# Mutating an antibody against an HMA domain

The target is an HMA domain-containing protein from Acetobacteraceae, possibly just one domain of it. The site spans two helices and neighbouring loops and strands.

Target sequence: MSETLVLPLTGLKCDGCVRSLTRALEASPAIETATVTLDPPQAHIIFTGPALSREDCALLIQKAGFGTV

Starting antibody Fv: VH: EVQLVQSGAEVKKPGASVKVSCKASGYTFTDYGMHWVRQAPGQGLEWIGGISPLFGYRYYRRKFQGRVTMTADTSTSTVYMELSSLRSEDTAVYYCARVDIDELRKTKRLAYWGQGTLVTVSS VL: DVQVTQSPSSLSASVGDRVTITCRSSQSGKDSNNYYTFSWYLHKPGKAPQLLIYDASIRASGVPDRFSGSGSGTDFTLTISSLQPEDFATYYCLQKVNRVYTFGQGTKVEIK

Computed backbone of the complex, before any changes:
Amino acid sequence: MSETLVLPLTGLKCDGCVRSLTRALEASPAIETATVTLDPPQAHIIFTGPALSREDCALLIQKAGFGTV
Amino acid sequence: EVQLVQSGAEVKKPGASVKVSCKASGYTFTDYGMHWVRQAPGQGLEWIGGISPLFGYRYYRRKFQGRVTMTADTSTSTVYMELSSLRSEDTAVYYCARVDIDELRKTKRLAYWGQGTLVTVSS
Amino acid sequence: DVQVTQSPSSLSASVGDRVTITCRSSQSGKDSNNYYTFSWYLHKPGKAPQLLIYDASIRASGVPDRFSGSGSGTDFTLTISSLQPEDFATYYCLQKVNRVYTFGQGTKVEIK
């Protein structure tokens, strides 16, 4: 079974930001699929194995210039 | 145009380390993972590991764990692979390769490759 | 550990021949979306590898239609329908299972 995580986001405002964050997340060897939405503003992450912790994922998203709730 | 340009050939002694660079251009560097593959003389291709450039998350084939370190510098769009405790078996051409993702399937593939860097380990 | 066995190890063929190369994996590798993450590469000495086929059967951009891929489960095939002079090379399959990429050992296609 694939492990998943849903993270609410802050600072996400446009489709270009959605595309960029999606690509940056999916560039990770740990991540199979990332679905980033504006409404609701969140990232739904499917991992290629054991999930990263919520805290680790939040730090990665902050490094990309966005917040988490 | 997507280009991956690697550093030049290296000659090393056993026990030393080597650091190979791969400079990317023609695309948004942080959108794509970068993986490393090698080919020793007379052998097939061997995957070493990969890195996500923005996040720095790294994953390596078990046999290289503890000897390989991959890093990325987003300011220069460059990925590095360092291999330590070199042995003669590490003599190979080392390639960087960009991982592309199918928009619909989200499947990954090694779509663009650097020109290769020969690393020779000899006493 | 995943093992990928490629056959044959080498073959001799003439221009115009149909060539078939197979890979068998020790593990079926479907992703969470039910796709086989199996790809094929061409490699010539002194050049970088070139992607030919991904997701078992999808030709990469710019790859001639004489190259085709098929398979499911653990058994995958690359077919070259009519071999051309530029096709003499070593061919590799690659399977991704979770985070690990595993190449087959290669098939050298030589001029007869």

All structures and outcomes here are predicted, not measured. Antibody residues are marked VH or VL and numbered sequentially along each chain; unmarked residues are the target's. The parent is the best design so far.

## VH D31->E

Q: VH D31, in CDR-H1, rests against R23. True or false: candidate and parent are predicted to bind about equally?

A: False; the candidate does better and becomes the parent. Glutamate adds a salt bridge to R23 and a hydrogen bond to S20, probably through its longer reach.

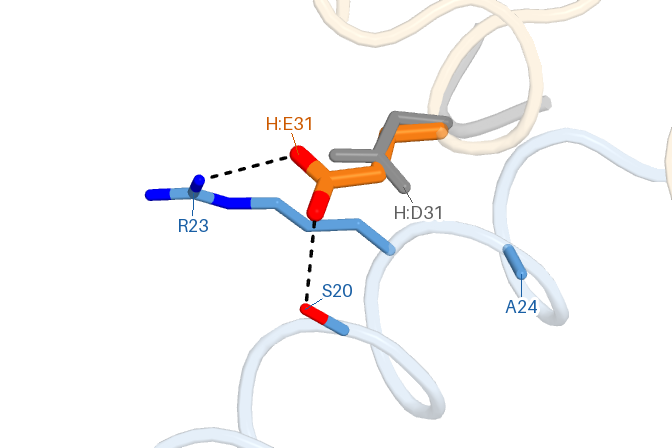
VH D31->E, old side chain gray and new orange, with target S20 and R23 blue. Throughout, dashed lines are the polar contacts of just the one model drawn; the text counts only contacts that most of the models share.

## VH G33->Y + VL N98->H + VL R99->Y

Q: VH G33 grazes A27. In CDR-L3, VL N98 touches G49, while VL R99 contacts P29 and A30 and hydrogen-bonds to the T48 and P50 backbone. Does predicted binding at least match the parent's?

A: No, it falls far short. No reliable pose emerges; crowding by the new rings is possible, but no single mutation can be blamed.

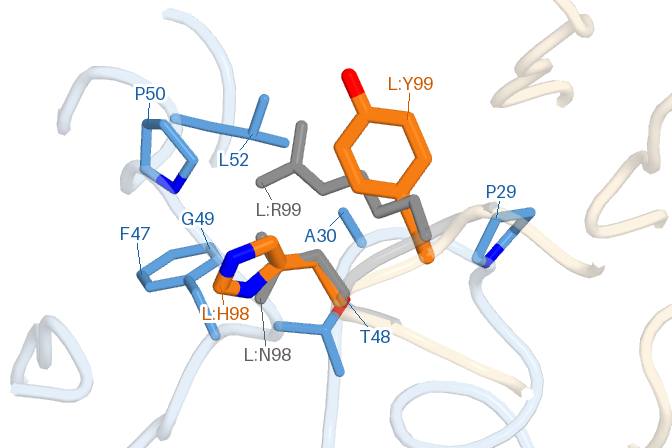
VL R99->Y + VL N98->H overlaid near P29, T48 and P50.

## VH Y59->H + VH I101->V + VL R99->E

Q: VH Y59 touches P29, VH I101 touches E26, and VL R99 holds the T48–P50 loop. Is this a predicted downgrade?

A: No, essentially a lateral move; the parent stays. Histidine keeps the P29 contact, valine grazes E26, and glutamate touches T48 without the backbone bonds. The contacts leave this tolerance unexplained.

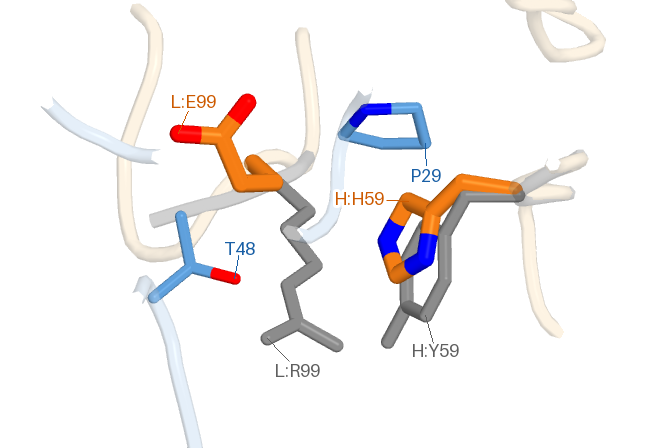
VL R99->E + VH Y59->H near P29 and T48.

## VH I101->F

Q: VH I101, in CDR-H3, leans on E26. True or false: predicted binding stays about equal?

A: False; it is far worse. Phenylalanine contacts E26 and R23, but CDR-H2 loses contacts with A24, I61 and A64. The bulky ring may shift the antibody's seating.

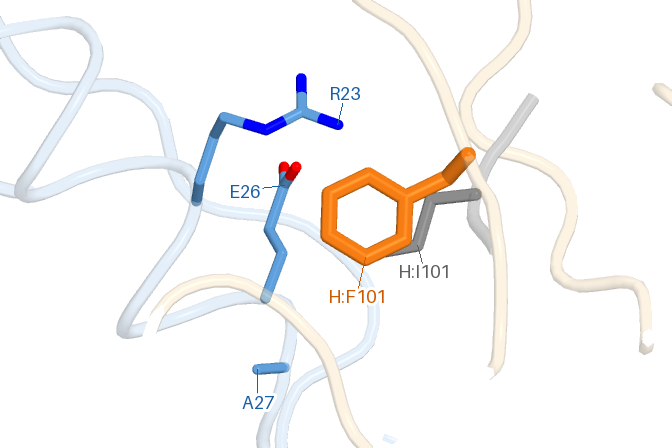
VH I101->F near R23, E26 and A27.

## VL D31->S + VL T37->S + VL K96->R

Q: VL D31 sits against the like-charged E32, VL T37 has no stable contact, and VL K96 grazes T48. Does predicted binding reach the parent's level?

A: Yes, it matches the parent, which is kept. The like-charge pairing disappears and arginine forms a salt bridge with E32, without evident net benefit.

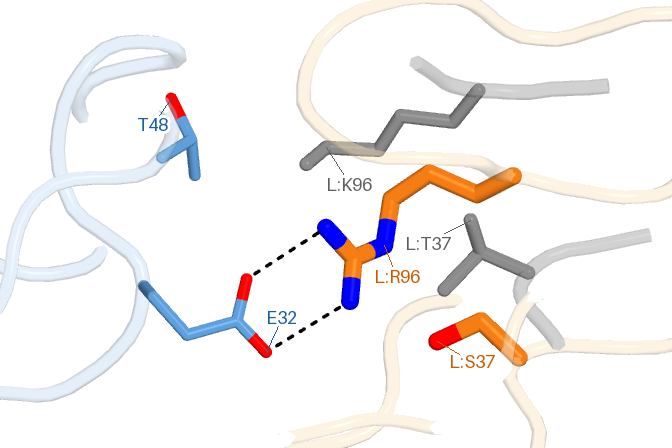
VL K96->R + VL T37->S with E32 and T48.

## VH E103->Y

Q: VH E103, in CDR-H3, forms a salt bridge with R23. Should we expect a downgrade?

A: Yes, predicted binding is worse. Tyrosine finds no lasting contact, so the lost charge pair is the likely cost.

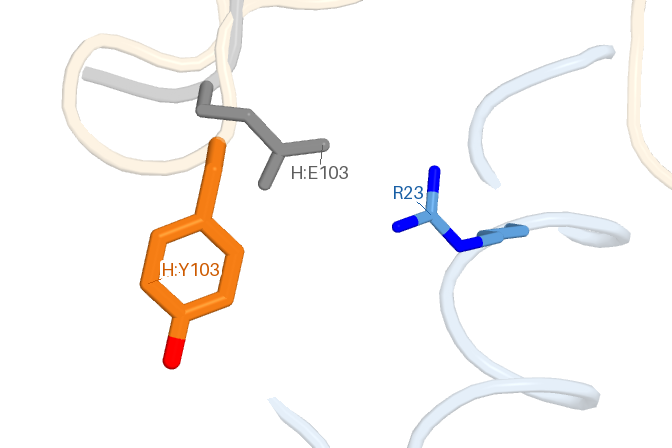
VH E103->Y with R23.

## VH S52->Y + VH Y57->Q + VH K108->Y

Q: VH S52 touches S28; VH Y57 covers P29, A30, L52 and L60; VH K108 hydrogen-bonds to the E26, S28 and I31 backbone. True or false: predicted binding is about unchanged?

A: False; it is far worse, with no dependable pose. Crowding, lost aromatic packing or removal of lysine's amine from the backbone carbonyls could each contribute.

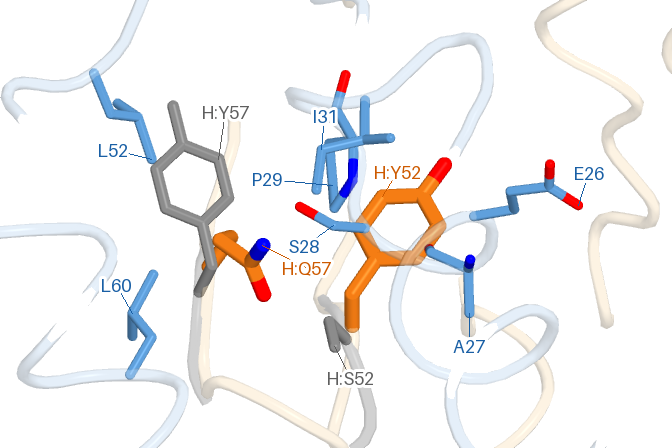
VH Y57->Q + VH S52->Y overlaid near S28, P29 and L52.

## VH Y59->M

Q: VH Y59, in CDR-H2, lies against P29. Is methionine predicted to do at least as well?

A: No, it falls short. Methionine still touches P29, but a flexible chain may suit proline less than a flat ring does.

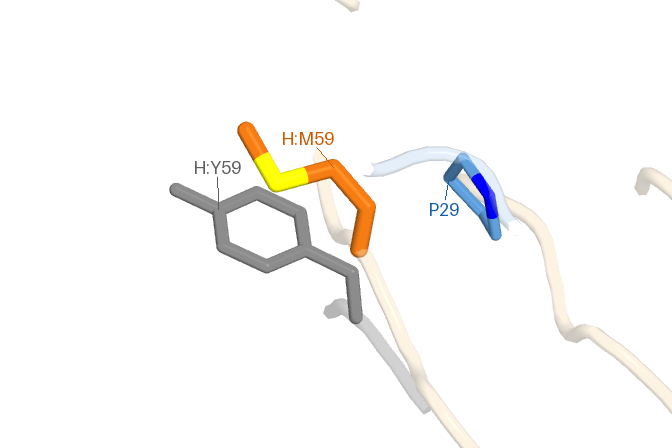
VH Y59->M beside P29.

## VH E31->Q + VH K108->F + VL K96->N

Q: VH E31 engages S20 and R23, VH K108 bonds to backbone around S28, and VL K96 brushes T48. Is this a predicted downgrade?

A: Yes, a large one, without a trustworthy pose. Losing the R23 charge partner and the backbone bonds plausibly hurts, though the effects cannot be separated.

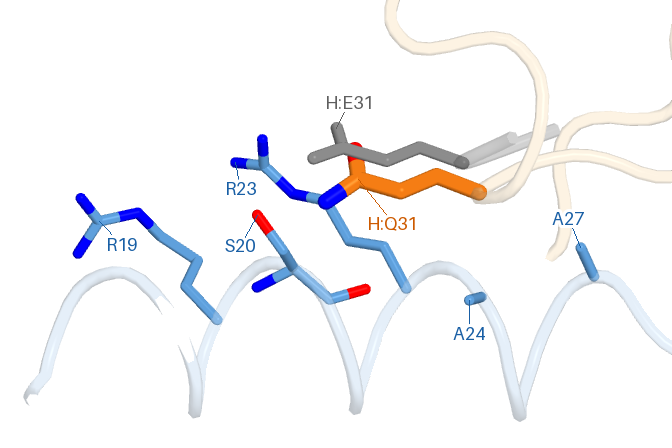
VH E31->Q overlaid near S20 and R23.

## VH F55->E + VH Y57->H + VL R99->N

Q: VH F55 nestles among A24, L25, L60, I61 and A64; VH Y57 and VL R99 both contact P29 and A30. True or false: predicted binding stays level?

A: False; it is worse. Glutamate hydrogen-bonds to S28 but keeps only L60 from that patch, histidine loses L60, and asparagine bonds to the P29 backbone instead of T48 and P50. Charge on a hydrophobic surface may be part of the cost.

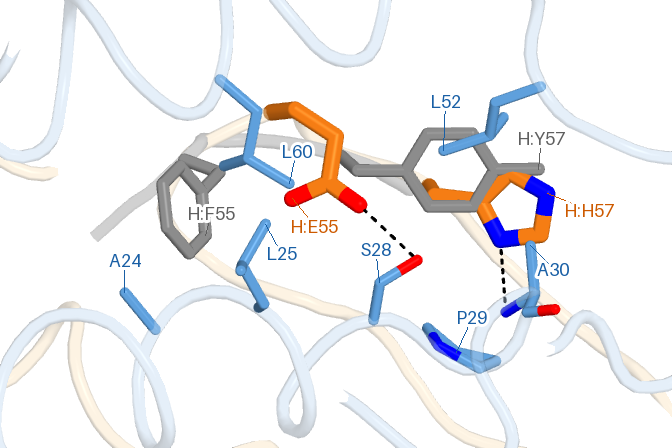
VH F55->E + VH Y57->H near S28, P29 and L60.

## VL K96->R

Q: VL K96, in CDR-L3, hardly reaches T48. Does arginine alone meet the parent's predicted standard?

A: Yes, it matches it but is not adopted. A salt bridge to E32 forms, perhaps offset by losses such as the VL S32 backbone bond to E32.

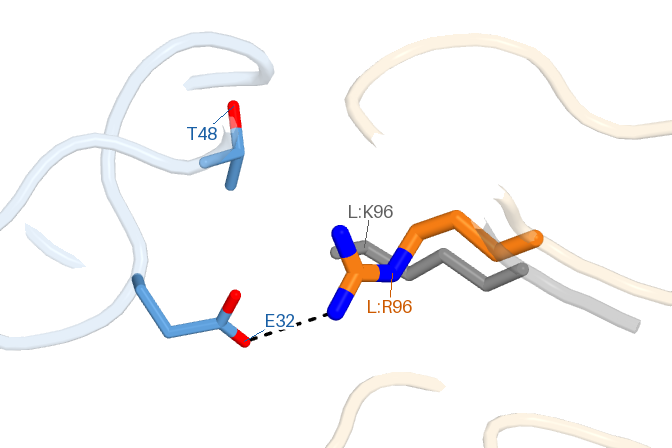
VL K96->R near E32 and T48.

## VH F55->Y

Q: VH F55, in CDR-H2, contacts hydrophobic residues on both helices. Should tyrosine count as a predicted downgrade?

A: No, a sideways step; the parent stays. The ring now lies against D56, L59 and L60, and a hydrogen bond to D56 probably accommodates its hydroxyl.

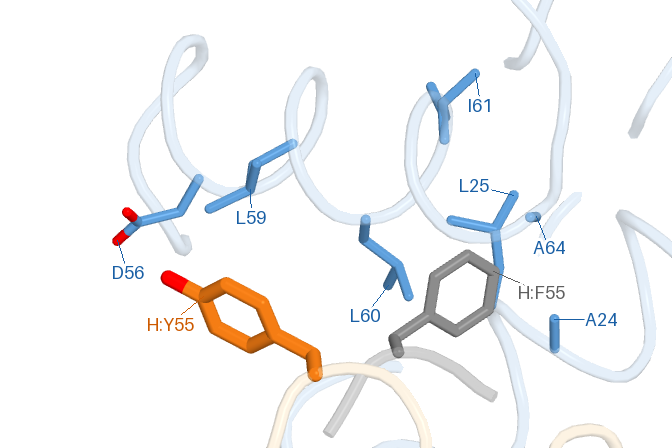
VH F55->Y near D56, L59 and L60.

## VL R99->W

Q: VL R99 spans P29, A30 and the T48–P50 backbone. True or false: tryptophan is predicted to serve about equally?

A: False; it is far worse, yielding no credible pose. The rigid indole probably fits poorly where slender arginine lies between two loops.

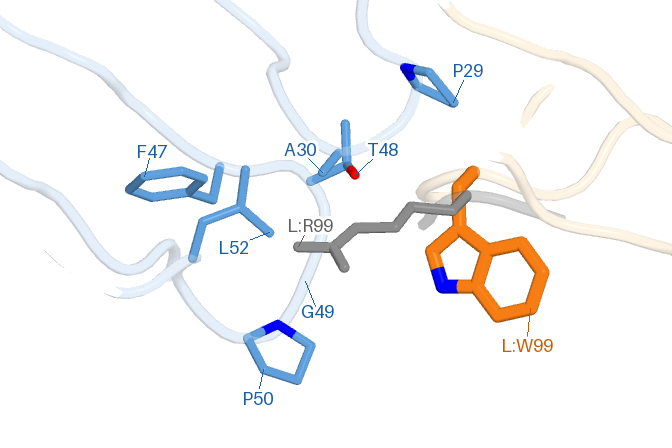
VL R99->W with P29, A30, T48 and P50.

## VH S52->A + VH I101->V

Q: VH S52 meets S28 and VH I101 meets E26, around a helix end. Does predicted binding clear the parent's bar?

A: Yes, and surpasses it; both mutations carry forward. Alanine touches A27 and S28, valine retains E26, and VH L54 trades A24 for L60 and K63. Smaller side chains may seat more comfortably, but neither mutation is tested alone.

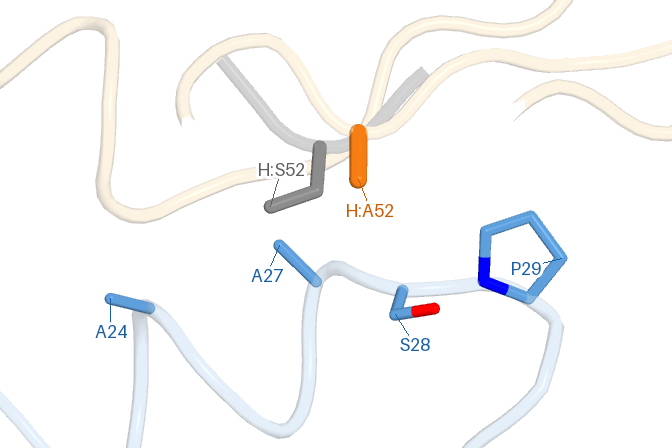
VH S52->A near A27 and S28.

## VH G56->D + VL S32->P + VL R99->A

Q: VH G56 has no stable contact, VL S32 hydrogen-bonds to E32, and VL R99 to T48 and P50. Do we expect a downgrade?

A: No, predicted binding is about equal; the parent stays. Aspartate finds no partner and alanine only skims P29 and T48. Proline contacts E32 and I46 while VL K96 pairs with E32, possibly compensating.

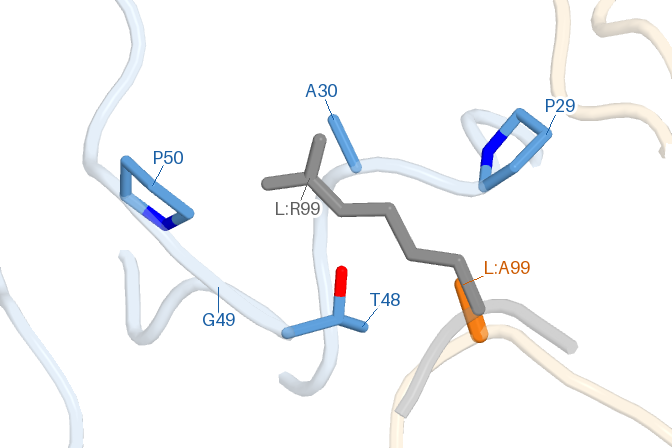
VL R99->A near P29 and T48.

## VH E31->D + VH K106->P + VL D31->N

Q: VH E31 pairs with R23, VH K106 pairs with E26, and VL D31 abuts E32. True or false: predicted binding holds about steady?

A: False; it is far worse. Asparagine hydrogen-bonds to E32, but both salt bridges vanish, as does that of VH E103 to R23. Shorter reach, lost charge and proline's backbone constraint may all matter.

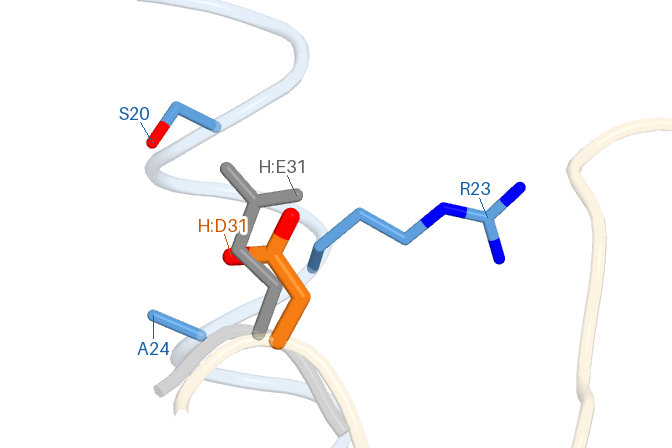
VH E31->D near S20 and R23.

## VL R99->A

Q: VL R99 lies on P29 and A30 and bonds to T48 and P50. Does alanine alone preserve predicted binding?

A: No, it falls short. Alanine scarcely reaches the target and loses those bonds, suggesting that its earlier companion mutations masked a cost.

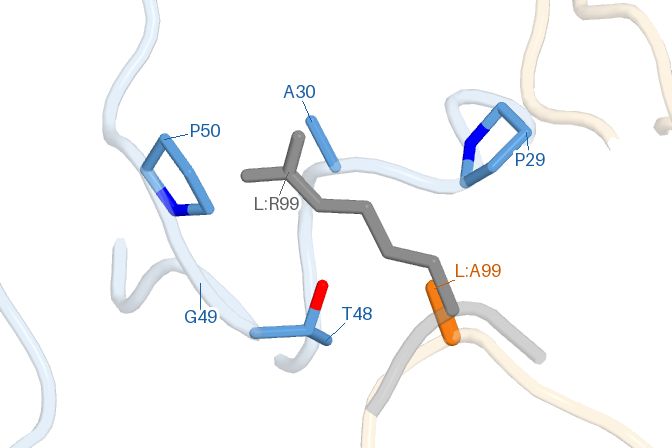
VL R99->A with P29, A30, T48 and P50.

## VL N34->L + VL Y35->F + VL K96->R

Q: VL N34 and VL Y35, in CDR-L1, lack stable contacts; VL K96 grazes T48. Is this a predicted downgrade?

A: No, an upgrade, and all three are kept. Phenylalanine settles against S2, E32, I46 and T48, arginine pairs with E32, and leucine makes no lasting contact. VL N33 and VL N98 gain bonds to target backbone, while VH K108 keeps only its I31 bond. VL K96->R alone is neutral in an earlier parent, so CDR-L1 repacking plausibly contributes.

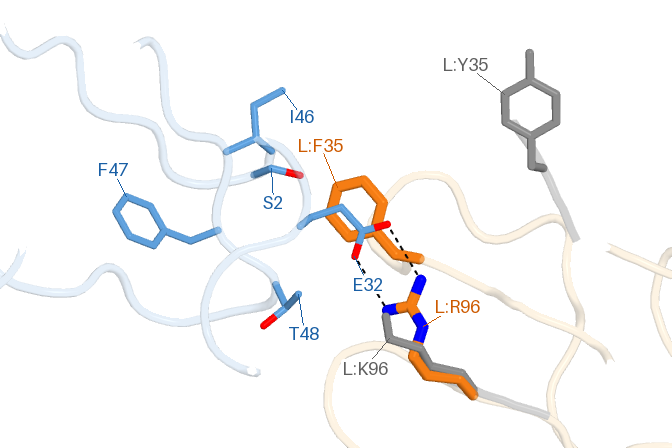
VL Y35->F + VL K96->R near S2, E32, I46 and T48.

## What this target wants

The best design carries VH D31->E + VH S52->A + VH I101->V + VL N34->L + VL Y35->F + VL K96->R and is predicted to bind far better than the start.

Its sequence: VH: EVQLVQSGAEVKKPGASVKVSCKASGYTFTEYGMHWVRQAPGQGLEWIGGIAPLFGYRYYRRKFQGRVTMTADTSTSTVYMELSSLRSEDTAVYYCARVDVDELRKTKRLAYWGQGTLVTVSS VL: DVQVTQSPSSLSASVGDRVTITCRSSQSGKDSNLFYTFSWYLHKPGKAPQLLIYDASIRASGVPDRFSGSGSGTDFTLTISSLQPEDFATYYCLQRVNRVYTFGQGTKVEIK

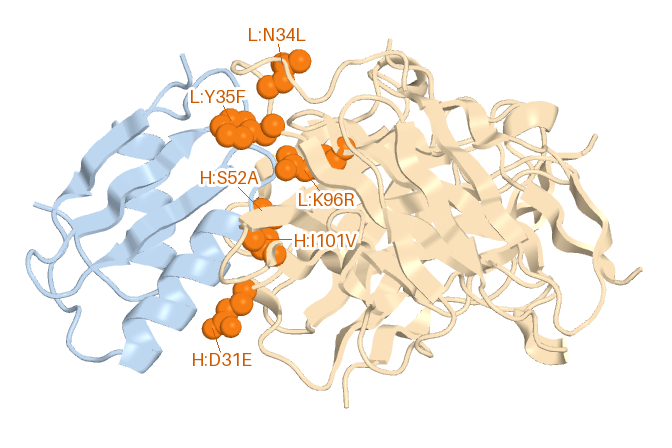
The final complex, target pale blue and antibody pale orange, with mutated side chains as orange spheres.

The predictions favor complementary charges along the first helix: glutamates at VH 31 and 103 for R23, and lysine at VH 106 for E26. They favor rings at VH 55, 57 and 59 over the hydrophobic surface around L60 and P29, with small nonpolar residues at VH 52 and 101 as a pair.

Long hydrogen-bond donors, VH K108 and VL R99, hold the target's loop backbone. VL F35 and VL R96, introduced together with VL L34, cover the strands around E32 and I46.

The models argue against bulky rings at VH 101 or VL 99, against removing the helix's charge partners and, from combined mutations only, against aromatics at VH 108 or charge at VH 55. An added salt bridge or hydrogen bond alone need not improve predicted binding.